The starting design is an antibody Fv modelled against glutaredoxin from a Cryomorphaceae bacterium.

Target: MEVIVYSKPACGYCVMAKNLLNSKGIEFEEKYLDNPTAIKEFIAENPTKRTMPQIWIDGEHVGGYKELKAKLS

Starting design: VH: QVQLVQSGAEVKKPGSSVKVSCKASGYTFTDSFINWVRQAPGQGLEWIGQIIPLYGTTNYNAKFQGRVTITVDKSTTTAYMELSSLRSEDTAVYFCAGTKGLDDPGLFEYWGQGTTVTVSS VL: DIQMTQSPSSLSASVGDRVTITCKASQDILDDLAWYQQKPGKAPKFLIYYASSLAWGVPDRFSGSGSGTDFTLTISSLQPEDFATYFCQQTFMPPWTFGQGTKLEIK

Numbering runs sequentially along each chain, not by an antibody scheme. Heavy Phe33, Ile52, Tyr55 and Leu102 lie along the target helix bearing Gly12, Val15, Met16 and Asn19. Heavy Pro105 and light Pro94 and Trp96 surround target Ala10. Light Phe92 and Met93 cover the region around target Pro36, and light Asp28 pairs with target Lys40. All structures and binding changes here come from computer prediction, not experiment.

## Round 1: heavy 55

Heavy Tyr55, which rests on target Val15 and Asn19 from CDR-H2, goes to His. The result is a much poorer predicted binder. With no reliable pose, the cause is unclear, and the starting design remains the parent sequence.

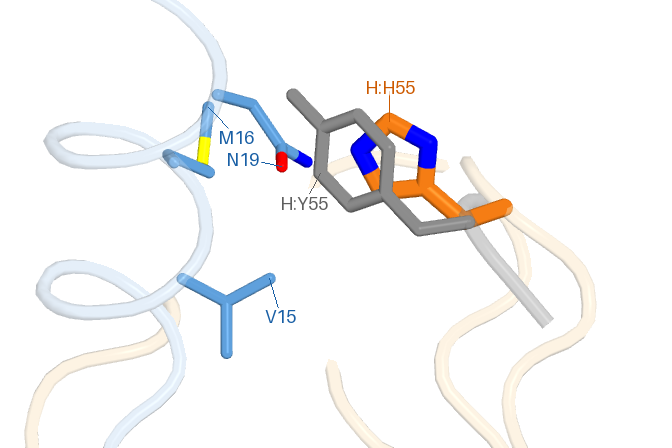
Heavy Tyr55 (gray) to His (orange), with target Val15, Met16 and Asn19 (blue). Each close-up shows one of several predicted models, with close polar atoms joined by dashes; a bond that most other predictions lack is treated as absent in the text.

## Round 2: heavy 103

In CDR-H3, heavy Asp103 grazes target Tyr13 and is changed to Glu. Predicted binding is about the same. The longer Glu packs against Tyr13, as does heavy Leu102, but without evident benefit, so the substitution is dropped.

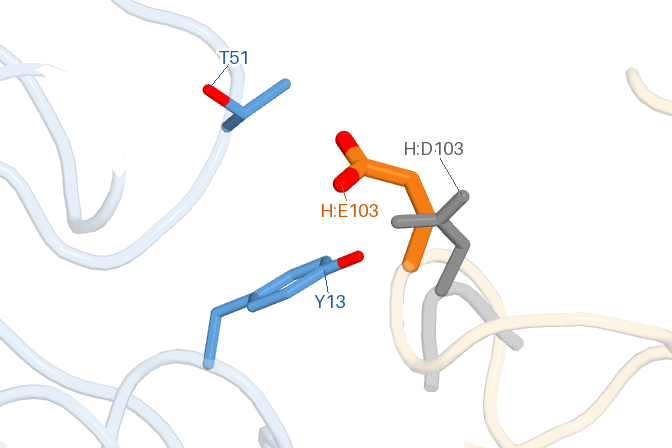
Heavy Asp103 to Glu, with target Tyr13 and Thr51.

## Round 3: heavy 52 and 104

Heavy Ile52, against target Val15, goes to Leu, while heavy Asp104, with no lasting target contact, goes to Asn. Together they make a better predicted binder, which becomes the parent sequence. Leu52 stays on Val15, Asn104 still lacks a stable contact, and heavy Leu102 gains target Tyr13. Either a reshaped hydrophobic contact or the removed charge could help, and the two cannot be separated here.

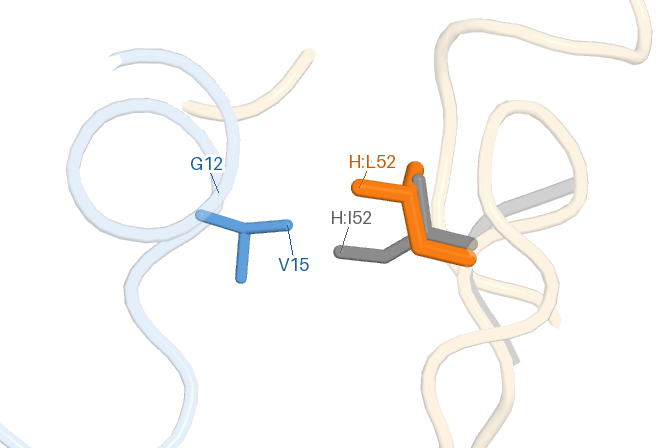
Heavy Ile52 to Leu, with target Gly12 and Val15.

## Round 4: heavy 55

Heavy Tyr55, now covering target Val15, Met16 and Asn19, is replaced by Phe. This is an equivalent predicted binder, and Tyr stays. Phe touches the same residues, suggesting that the hydroxyl contributes little.

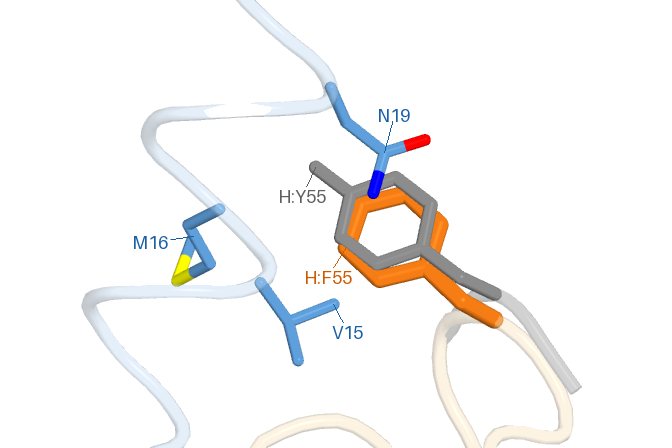
Heavy Tyr55 to Phe, with target Val15, Met16 and Asn19.

## Round 5: heavy 55

The same heavy Tyr55 goes to Asp, putting a small acid in place of the ring on that helix. Predicted binding hardly moves, and Tyr is kept. Asp only brushes target Val15 and Asn19, while light Asp32 gains a salt bridge to target Arg50, perhaps compensating. A ring seems dispensable here, which leaves the His result unexplained.

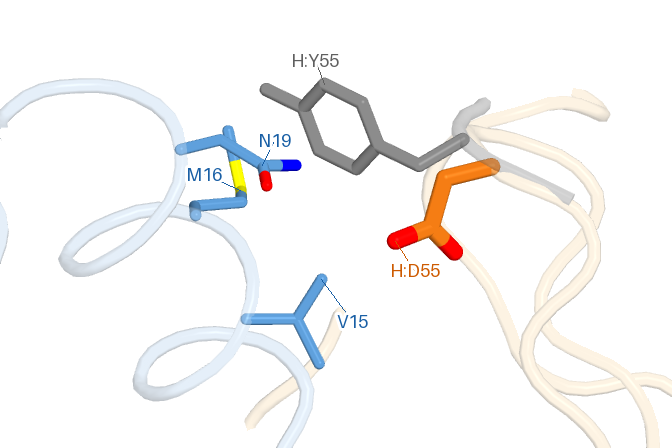
Heavy Tyr55 to Asp, with target Val15, Met16 and Asn19.

## Round 6: heavy 55 and light 28

Heavy Tyr55 on the helix goes to Gln, and so does light Asp28, which packs against target Lys40 and forms a salt bridge with it. The pair gives a much poorer predicted binder and is discarded. No dependable pose emerges, and this round alone cannot assign blame.

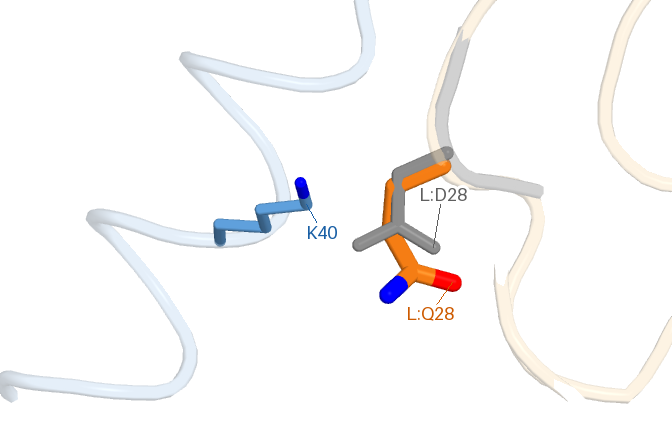
Light Asp28 to Gln, overlaid on the parent's pose, with target Lys40.

## Round 7: light 28

Light Asp28, the CDR-L1 partner of target Lys40, goes to Gln alone. Again the variant is a much poorer predicted binder, without a trustworthy pose, so Asp stays. This substitution is enough to account for round 6. Gln both removes the charge and lengthens the side chain, and either might matter.

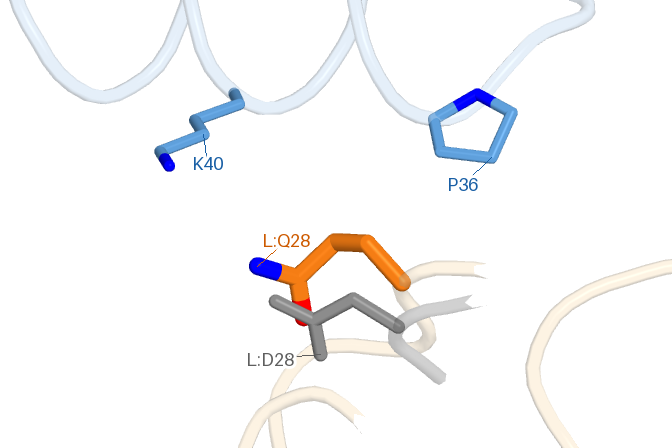
Light Asp28 to Gln, with target Pro36 and Lys40.

## Round 8: light 28

Light Asp28, still paired with target Lys40, is changed to Tyr. A far poorer predicted binder results and is set aside. The pose is uncertain, but the results for Gln and Tyr suggest that larger side chains fit badly here.

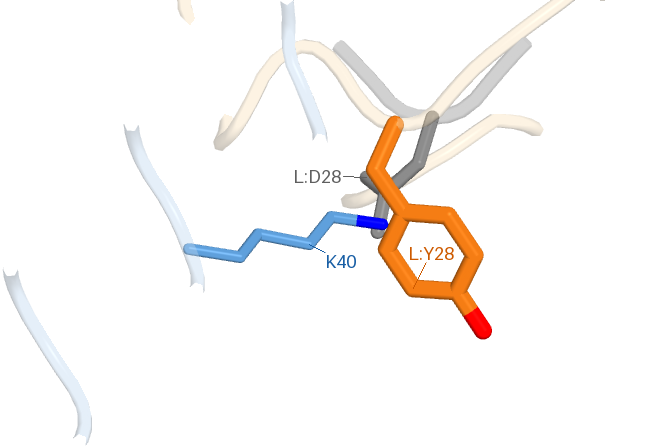
Light Asp28 to Tyr, overlaid on the parent's pose, with target Lys40.

## Round 9: heavy 50 and 54

Heavy Gln50 goes to Leu and heavy Leu54 to Glu, at CDR-H2 positions that skim target Ala10 and Met16, respectively. The variant is a poorer predicted binder, and neither substitution is kept. There is no convincing pose to interpret. Losing a polar group at 50 or placing a charge near Met16 could be responsible.

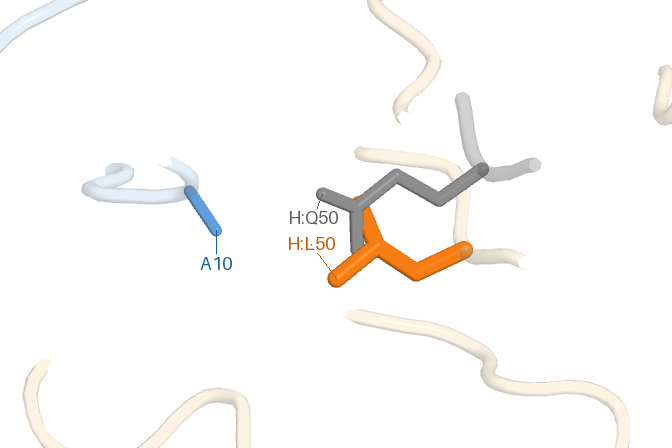
Heavy Gln50 to Leu, with target Ala10.

## Round 10: light 93

Light Met93 in CDR-L3 packs against target Pro9, Asp34, Asn35, Pro36 and Ile39, and goes to Tyr. This makes a much better predicted binder, the new parent sequence. Tyr keeps those neighbours and hydrogen-bonds to the backbone of target Leu33, Asp34 and Asn35. Heavy Phe33 gains target Cys11, while light Gln27 hydrogen-bonds to target Lys40 and light Phe92 packs against it. A broad, rigid ring probably fills this proline-lined site better than flexible Met.

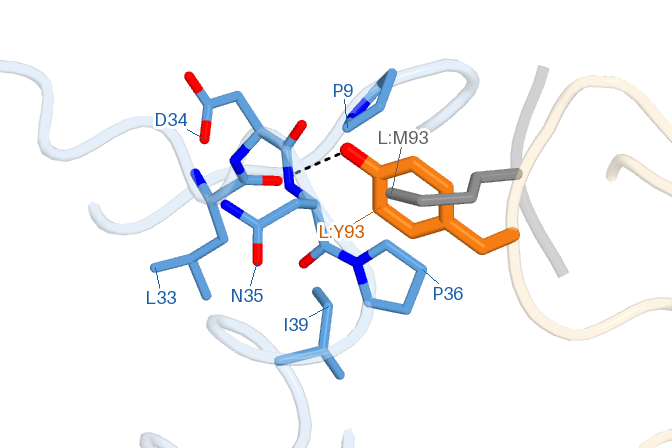
Light Met93 to Tyr, with target Pro9, Leu33, Asp34, Asn35, Pro36 and Ile39.

## Round 11: heavy 103

Heavy Asp103, still at the edge of target Tyr13, goes to Glu in the new parent sequence. The two are comparable predicted binders, so Asp remains. This time Glu only grazes Tyr13, consistent with a peripheral position that accepts either acid.

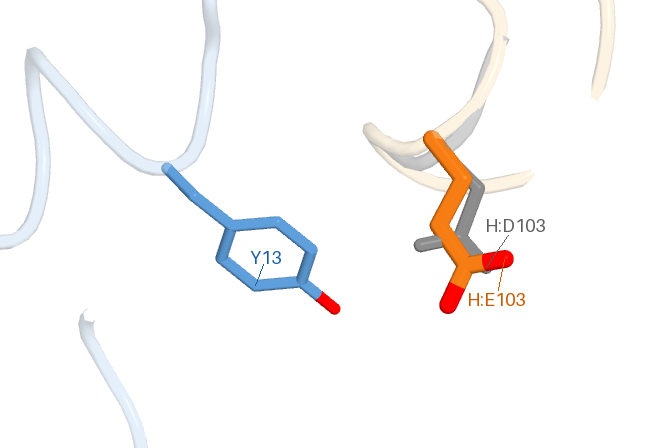
Heavy Asp103 to Glu, with target Tyr13.

## Round 12: light 30

Light Leu30, in faint contact with target Ile43 and Arg50, becomes Ile. It is a much poorer predicted binder, and Leu stays. The contacts look unchanged and do not explain the loss. Ile branches closer to the backbone, which might disturb the shape of CDR-L1.

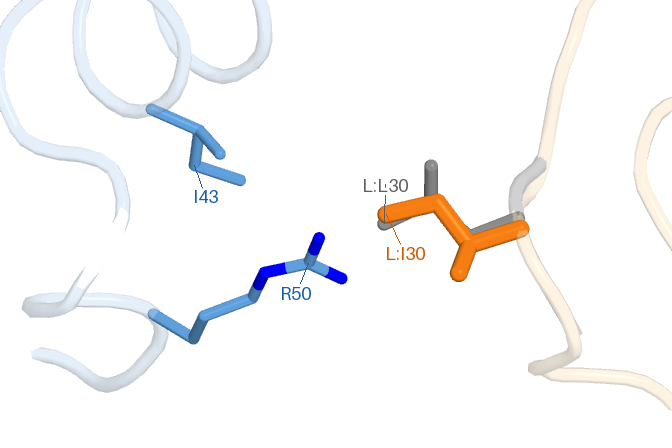
Light Leu30 to Ile, with target Ile43 and Arg50.

## Round 13: heavy 54

Heavy Leu54, which brushes target Met16, goes to Pro. Predicted binding holds roughly level, and the substitution is not adopted. Pro makes no consistent target contact, and heavy Phe33 loses target Cys11, so neither lost contact seems to carry much weight.

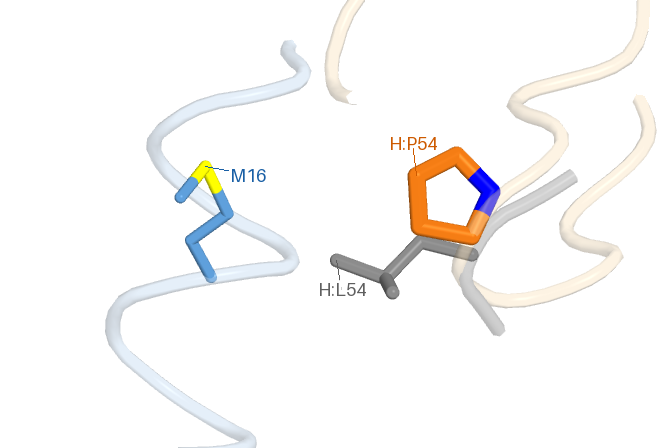
Heavy Leu54 to Pro, with target Met16.

## Round 14: heavy 31

In CDR-H1, heavy Asp31 has no regular contact with the target and goes to Asn. The variant is neither a better nor a poorer predicted binder, and Asp is retained. Asn also stays clear of the target, so the charge probably matters little.

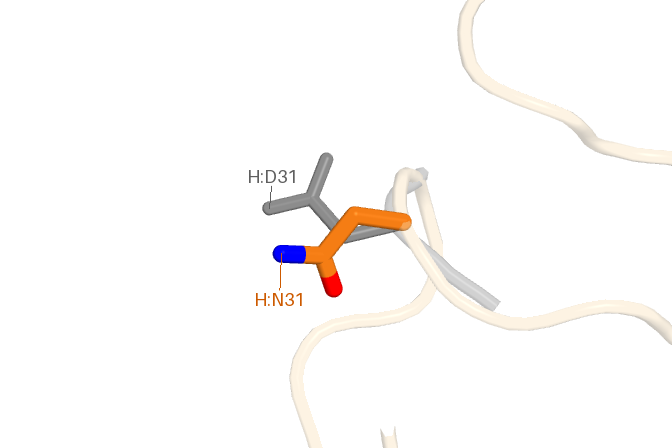
Heavy Asp31 to Asn, with no target residue near enough to draw.

## Round 15: light 93

Light Tyr93, lodged between target Pro9 and the Leu33 to Ile39 stretch, goes to Gly. This gives a far poorer predicted binder, which is rejected. No well-defined pose remains. Removing the side chain presumably empties the site and may also loosen CDR-L3.

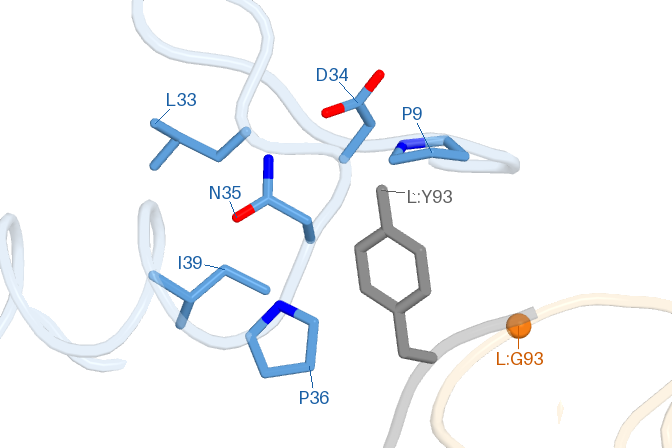
Light Tyr93 to Gly, with target Pro9, Leu33, Asp34, Asn35, Pro36 and Ile39.

## Round 16: light 28

Light Asp28 goes to Asn. In this parent sequence it meets target Lys40 through packing and a backbone hydrogen bond, without the earlier salt bridge. Predicted binding is essentially unchanged, and Asp stays. Asn preserves both contacts, suggesting that size matters more than charge, although Gln and Tyr were tried in an earlier parent.

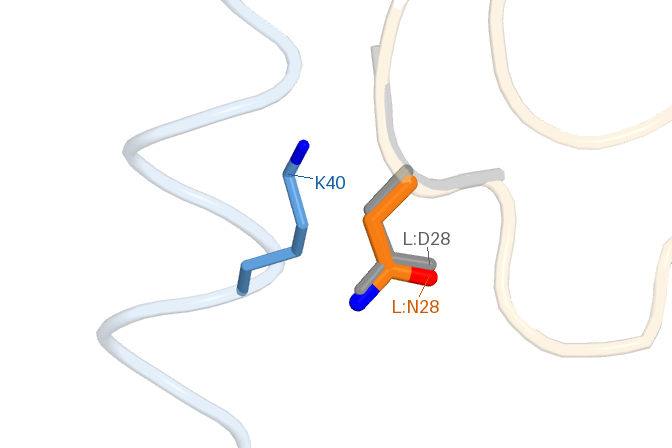
Light Asp28 to Asn, with target Lys40.

## Round 17: light 93

Light Tyr93, with its packing around target Pro36 and its hydrogen bonds to the target backbone, goes to Phe. The outcome is a better predicted binder, and it is carried forward. Phe keeps the packing and gives up the hydrogen bonds. The ring therefore seems to supply the benefit, and burying the hydroxyl may cost more than its bonds repay.

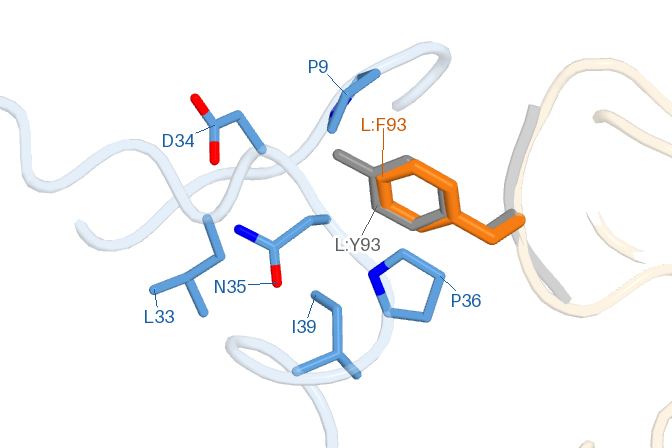
Light Tyr93 to Phe, with target Pro9, Leu33, Asp34, Asn35, Pro36 and Ile39.

## What the target favors

The best design carries heavy Ile52 to Leu, heavy Asp104 to Asn and light Met93 to Phe. It is a much better predicted binder than the start, with a confidently modelled interface.

Final design: VH: QVQLVQSGAEVKKPGSSVKVSCKASGYTFTDSFINWVRQAPGQGLEWIGQILPLYGTTNYNAKFQGRVTITVDKSTTTAYMELSSLRSEDTAVYFCAGTKGLDNPGLFEYWGQGTTVTVSS VL: DIQMTQSPSSLSASVGDRVTITCKASQDILDDLAWYQQKPGKAPKFLIYYASSLAWGVPDRFSGSGSGTDFTLTISSLQPEDFATYFCQQTFFPPWTFGQGTKLEIK

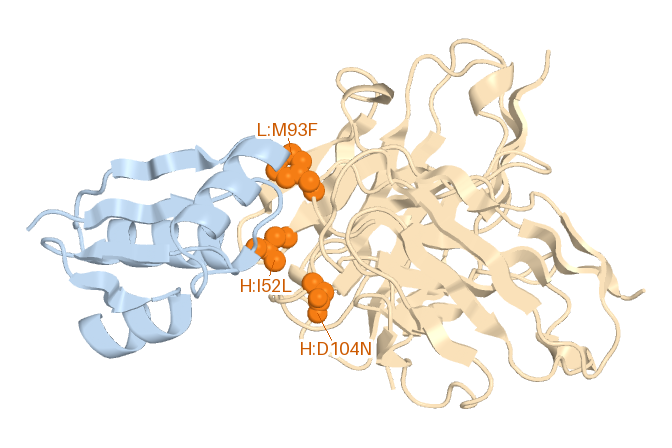
The final complex, with the target pale blue, the binder pale orange and side chains that differ from the start as orange spheres.

The predictions most clearly favor an aromatic ring at light 93, preferably Phe, against target Pro9, Asp34, Asn35, Pro36 and Ile39. Beside it, light Gln27 and Phe92 contact target Pro36 and Lys40, while light Pro94 and Trp96 and heavy Pro105 enclose target Ala10, though these positions were never varied. Near target Lys40, the predictions favor a short Asp or Asn at light 28, and Leu at light 30.

The target's Gly12 to Asn19 helix is covered by largely hydrophobic side chains at heavy 33, 52, 55 and 102. Heavy Leu52 is favored together with Asn104, and heavy 55 accepts Tyr, Phe or Asp. The substitutions tried singly at heavy 31, 54 and 103 offer no clear gain.

The predictions argue against Gly at light 93, Gln or Tyr at light 28, Ile at light 30, His at heavy 55, and heavy Leu50 combined with Glu54.